# Reshaping a minibinder's interface with chorismate mutase

The target was chorismate mutase, with this sequence: MTADRLRQLRREIDTIDRELIGLLNQRARVVREVGKEKKAAGTAYTDSLREKEILNRIAEENRGPFPTASLQKLFGEIFEISKHLEKKSDSD

The starting minibinder was: SAVKAKMKRIARQERRVNKKVEEDVKELAKEKGPEGAKIKKKIDSLNKSIESLLDKGEAETDDKEINKIINKINKLSYQKFKLIFKL

Predicted complex (target, then binder):
């Protein structure tokens, strides 16, 4: 009973993780397109005001159980990866 | 004025966001031990500076001075997030 319930929950997590991976890569593709548009417009790639906007929205919309500061911290890593992806689009 | 309205909107948002993350920041800092305590001290100092600027901005009547205060708030608020990322 407990072992079967645990296996079921892990399968649910596996399904969710697949969706998360997909969404992160979908986001990454859009970020690369933003990089191309910024280069065409001659705009700087870093936008601390945009990042602050996203972090504030996370605080306003997060209902848990994920702690809000932890979710903001996770997005901090996403932002660093995104900056790299924007610059990589310049090489292609 | 539009600038005064923007200042009031920023002040409400900064205070709401800070209250929302306050306990999480405490827990992350505690889990990180002495390094977390050092980072939390810096966050607490920034929170005091930001609150002072929010009070000043809400009391200020000159649009040009209000905009200068808004810029300082944005800079310090972003520095605070960078510290949260290190927890």
């Amino acid at each position: 009973m407990t072992a079967d319930r645990l296996r079921q929950l892990r399968r649910e997590i596996d399904t969710i993780d697949r969706e998360l991976i997909g969404l992160l890569n979908q986001r990454a593709r859009v970020v690369r397109e933003v990089g191309k548009e910024k280069k065409a417009a001659g705009t700087a790639y870093t936008d601390s005001l945009r990042e602050k906007e996203i972090l504030n929205r996370i605080a306003e919309e997060n209902r848990g159980p994920f702690p809000t500061a932890s979710l903001q911290k996770l997005f901090g890593e996403i932002f660093e990866i995104s900056k790299h992806l924007e610059k990589k689009s310049d090489s292609d | 004025s539009a600038v005064k309205a923007k200042m009031k909107r920023i002040a409400r948002q900064e205070r709401r966001v800070n209250k929302k993350v306050e306990e999480d920041v405490k827990e992350l800092a505690k889990e990180k031990g002495p390094e977390g305590a050092k980072i939390k001290k810096k966050i607490d100092s920034l929170n005091k500076s930001i609150e002072s600027l929010l009070d000043k901005g809400e009391a200020e009547t000159d649009d040009k001075e209000i905009n200068k205060i808004i810029n300082k708030i944005n800079k310090l608020s972003y520095q605070k997030f960078k510290l949260i990322f290190k927890l």

All structures and changes in binding described here were predicted by computer, and none was measured.

## The contacts of binder helices 1 and 3

The first design combined the binder substitutions E14P, N74D and F81W, and was computed to be strongly unfavorable relative to the start. Binder E14 had formed a salt bridge with target K52, binder N74 had hydrogen-bonded to that lysine, and binder F81 had rested against target L55 and Q72. The variant could not be placed reliably. Proline may have distorted helix 1, though its effect was not isolated.

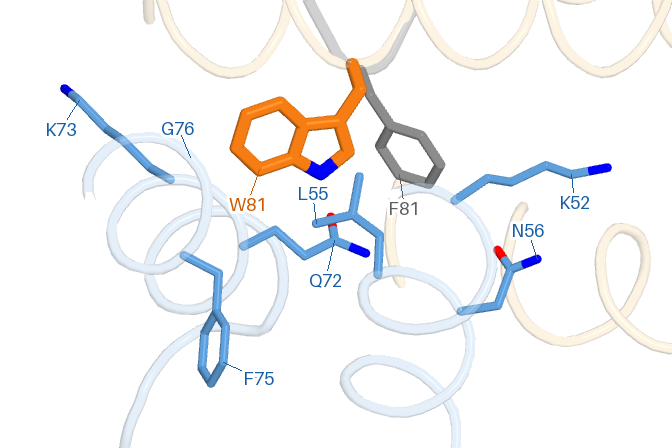
Binder F81W near target L55 and Q72, with the old side chain in gray, the new one in orange and target residues in blue. Dashes in these pictures mark polar contacts in a single prediction; some don't hold up in repeat predictions, and the text doesn't count them.

Pairing F81W with F85S was predicted to be highly deleterious. Both binder phenylalanines had contacted target L55 and Q72, and the one at position 85 also reached target K73 and G76. No dependable binding mode emerged, perhaps because serine removed nonpolar surface or tryptophan crowded the site.

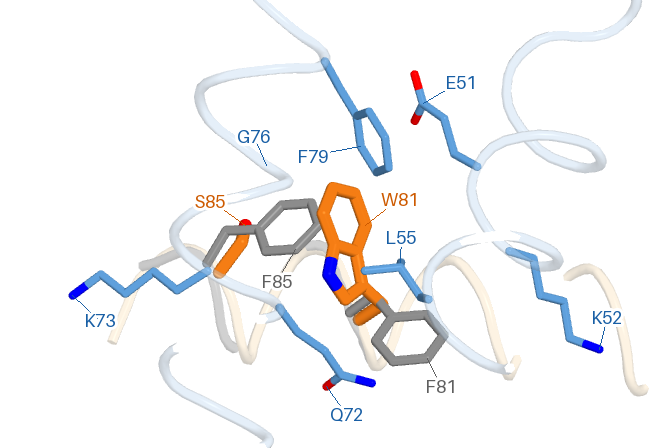
Binder F81W and F85S beside target L55, Q72, K73 and G76.

For K20R with F85I, the predicted effect was strongly negative. Binder K20 had hydrogen-bonded to the backbone of target A59 and N62; arginine bonded to that of target A59 and E60, while binder Q13 lost its bond to target E60. Of the phenylalanine's partners, isoleucine retained only target G76, suggesting that a short, branched chain covered this patch poorly.

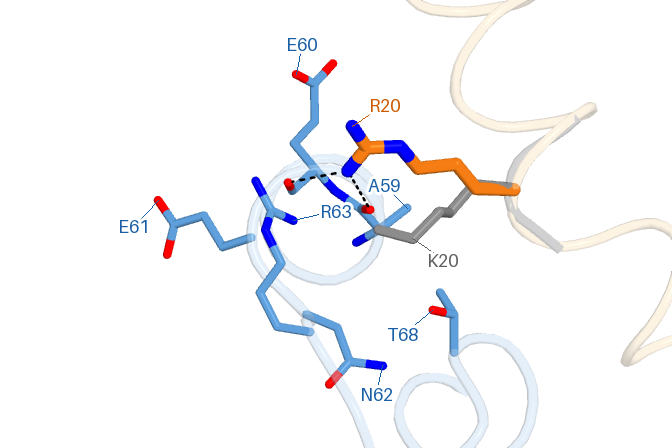
Binder K20R with target A59, E60, N62 and T68.

A design carrying N74E, I84W and F85E was far less likely to bind, by the model. Binder I84 had only grazed the target, whereas binder N74 and F85 had made substantial contacts. The new complex was too uncertain to interpret, but burying a charge in place of a phenyl ring was one plausible cost.

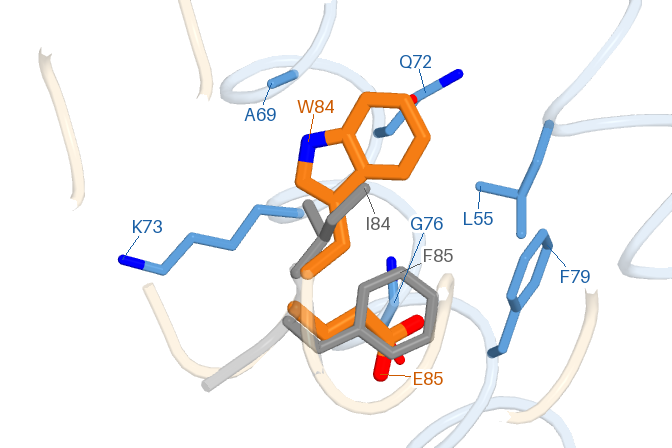
Binder F85E and I84W, overlaid on the earlier design's pose, near target L55, A69, Q72 and K73.

## Polar contacts around the aromatic patch

Q13D alone was computed to be unfavorable. The binder's glutamine had hydrogen-bonded to target N56 and E60, while aspartate made no lasting contact. It was probably too short, and the target's E60 may also have repelled it.

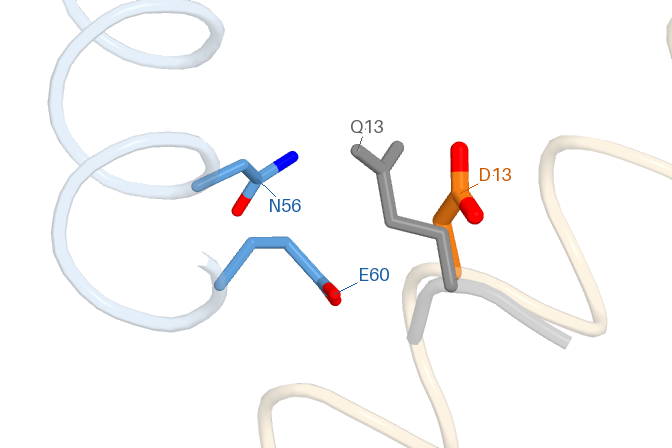
Binder Q13D opposite target N56 and E60.

The predicted effect of Y78S was negative. The binder's tyrosine had lain against target S48 and E51 and hydrogen-bonded to the latter. Serine merely brushed target S48, so its hydroxyl apparently could not make up for the ring's reach and surface.

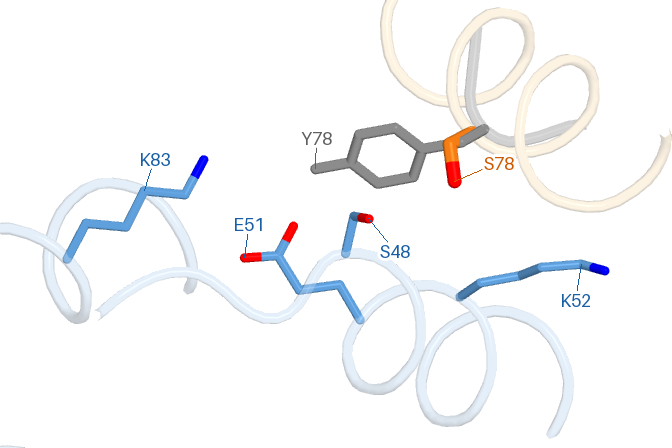
Binder Y78S near target S48, E51 and K52.

Together, D24E, Y78M and F81V were predicted to be deleterious. Glutamate kept the aspartate's hydrogen bonds to the backbone of target T68 and A69 and extended them to target S70. However, methionine traded target S48 and E51 for K52, and valine left target Q72 and scarcely reached target L55. Lost packing may have outweighed the added bond.

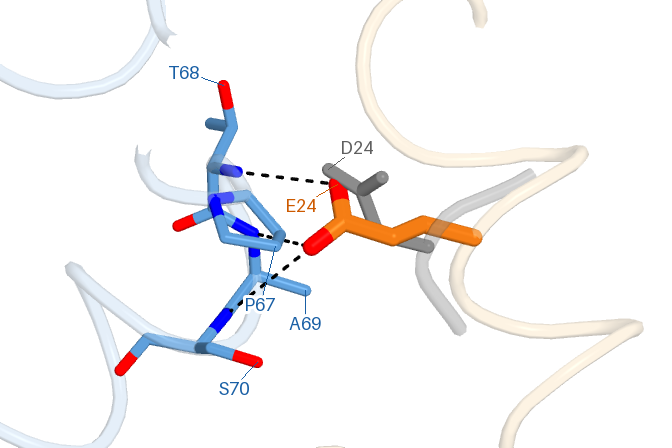
Binder D24E beside target P67, T68, A69 and S70.

Combining E14Q, K20Y and Y78I made binding much less likely, by the model. The original side chains had supplied a salt bridge to target K52 and hydrogen bonds to target A59, N62 and E51. With no trustworthy structure for the variant, contacts could not show which substitution mattered.

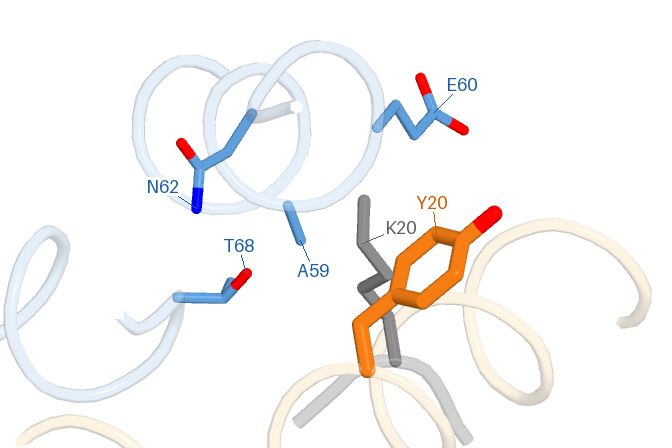
Binder K20Y near target A59, E60, N62 and T68.

The design with N74Y, K82Q and F85W was computed to be very unfavorable. Tyrosine touched target L49 and K52 but lacked the asparagine's hydrogen bond, and glutamine gave up a salt bridge to target E80. Tryptophan reached target F79 and bonded to the backbone of target Q72, but left target L55. Any of these losses could have contributed, and the start remained the running best.

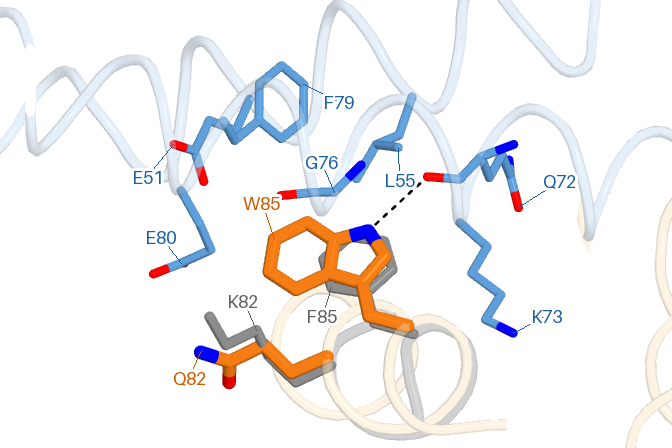
Binder F85W and K82Q with target L55, Q72, F79 and E80.

## Nonpolar side chains on binder helices 1 and 2

V21I was predicted to be beneficial and became the running best. Both valine and isoleucine sat against target T68, so no new partner explained the gain. The extra carbon may simply have filled the space more snugly.

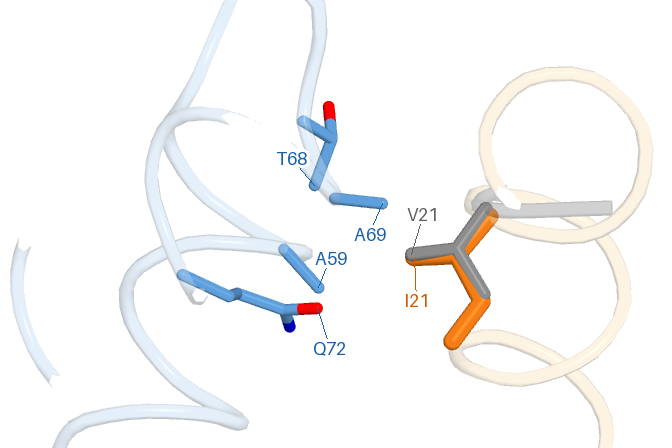
Binder V21I beside target T68 and A69.

Adding I10F and K40L had a positive predicted effect, and both joined V21I in the running best. Binder F10 lightly touched target K52, where isoleucine had made no persistent contact, and neither residue at position 40 in helix 2 engaged the target. Binder Q13 even lost its hydrogen bonds to target N56 and E60. The contacts did not explain the gain, and neither substitution could be credited alone.

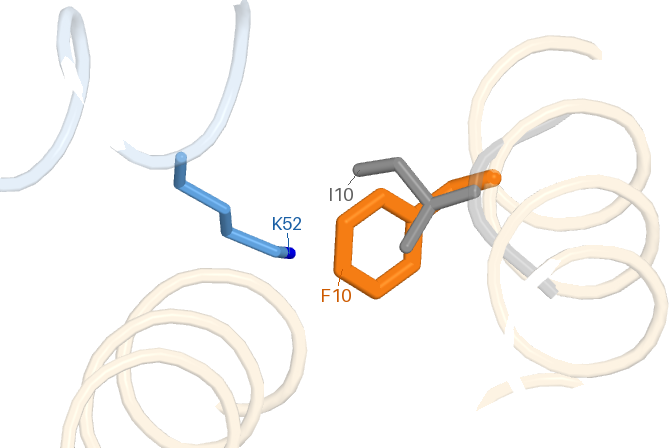
Binder I10F near target K52.

## Helices 1 and 3 and the binder's C-terminus

K20M with F81G was predicted to be severely deleterious compared with the running best. The model found no reliable arrangement for this complex. Methionine could not reproduce lysine's hydrogen bonds to the target backbone, while glycine removed the ring that had met target L55 and Q72 and may have loosened helix 3.

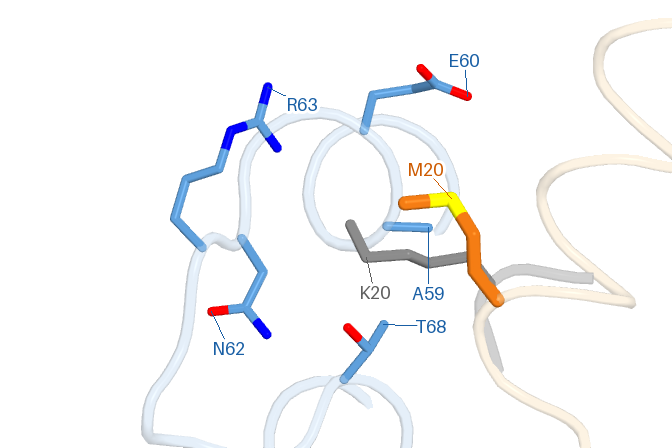
Binder K20M with target A59, N62 and R63.

With E14Q and Y78H, the design was far less likely to bind, by the model. Glutamine only skimmed target K52 and N56, losing the salt bridge, and histidine kept target S48 but lost target E51. Binder Q13 also stopped resting on target N56. The missing charge pair was a plausible cause, though it was not tested separately.

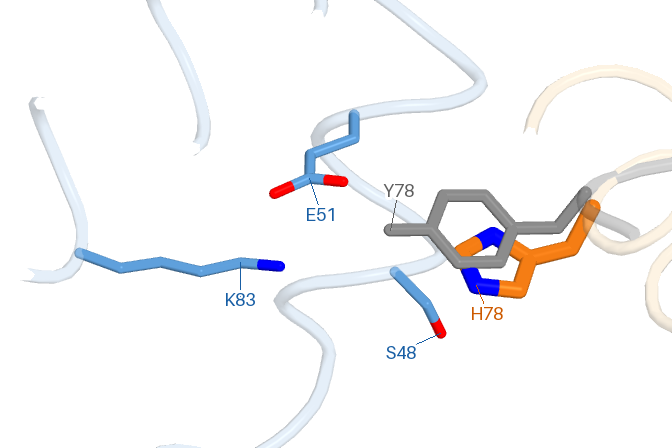
Binder Y78H near target S48 and E51.

On its own, F85L was computed to be strongly unfavorable. Leucine stayed against target K73 and G76 but lost target L55 and Q72. This isolated substitution suggested that nonpolar character was insufficient here, and that the length and flat shape of phenylalanine mattered.

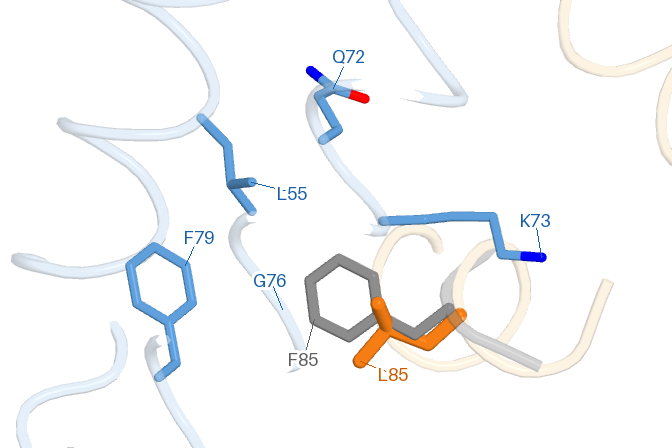
Binder F85L among target L55, Q72, K73 and G76.

L87W, at the binder's C-terminus, had a large negative predicted effect. The backbone hydrogen bond to target K73 survived, tryptophan added packing against that lysine, and binder F85 gained contact with target F79. Nothing in these contacts accounted for the decline.

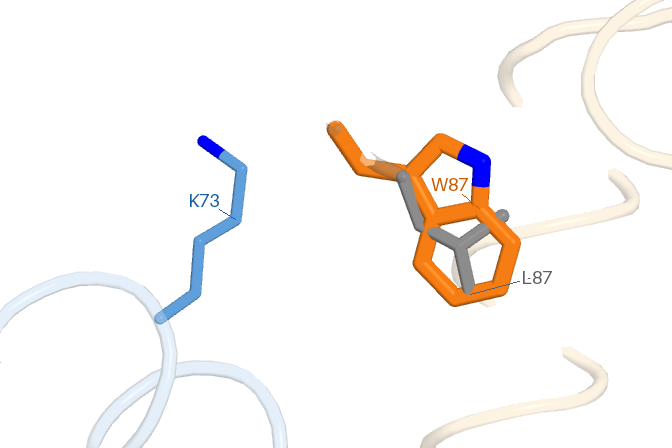
Binder L87W next to target K73.

The combination of K20R, Y78I and F81Y was computed to be favorable and became the running best. Binder Y81 preserved the ring's contacts with target L55 and Q72, added target K52, and hydrogen-bonded to target N56 and Q72. Binder I78 gave up target E51 and nestled against target Y45, S48 and K52, while binder K75 also met target Y45. Binder R20 shifted a backbone hydrogen bond from target N62 to E60 and remained near the like-charged target R63. Elsewhere, binder K82 lost its salt bridge to target E80, and binder Q13 its packing against target N56.

K20R and Y78I had each appeared in strongly unfavorable combinations, so a poor combination did not rule out its members. The new tyrosine hydroxyl was an attractive explanation for the gain, but no design isolated it.

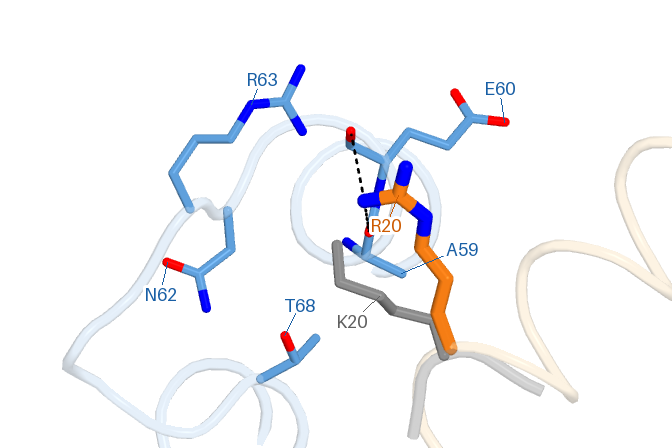
Binder K20R beside target A59, E60, N62 and R63.

## The interface as a whole

The best design overall carried I10F, K20R, V21I, K40L, Y78I and F81Y. By the model, it was far more likely to bind than the start, with a confidently predicted interface in which binder Q13 again hydrogen-bonded to target E60.

Its sequence was: SAVKAKMKRFARQERRVNKRIEEDVKELAKEKGPEGAKILKKIDSLNKSIESLLDKGEAETDDKEINKIINKINKLSIQKYKLIFKL

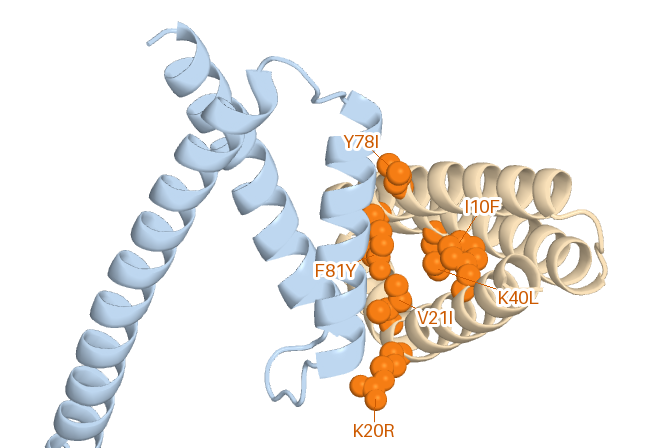
The final complex, with the target in pale blue, the binder in pale orange and side chains that differ from the start as orange spheres.

On binder helix 3, the predictions favored aromatic rings against target L55 and Q72: phenylalanine at position 85, and phenylalanine or, in the best combination, tyrosine at 81. Binder position 78 appeared to need bulk near target S48, from tyrosine or, in the same combination, isoleucine. Binder N74 kept its hydrogen bond to target K52.

On binder helix 1, the favored pattern was glutamine at 13, glutamate at 14 facing target K52, lysine or arginine at 20 donating hydrogen bonds to the target backbone, and isoleucine at 21 against target T68. Binder V17 supplied packing against target N56 and A59, and binder D24 bonded to the backbone of target T68 and A69.

The predictions disfavored the single substitutions Q13D and Y78S, and especially F85L and L87W. Less directly, the combinations argued against putting proline or glycine in these helices, neutralizing binder E14, or replacing binder F85 with any of the other side chains tried.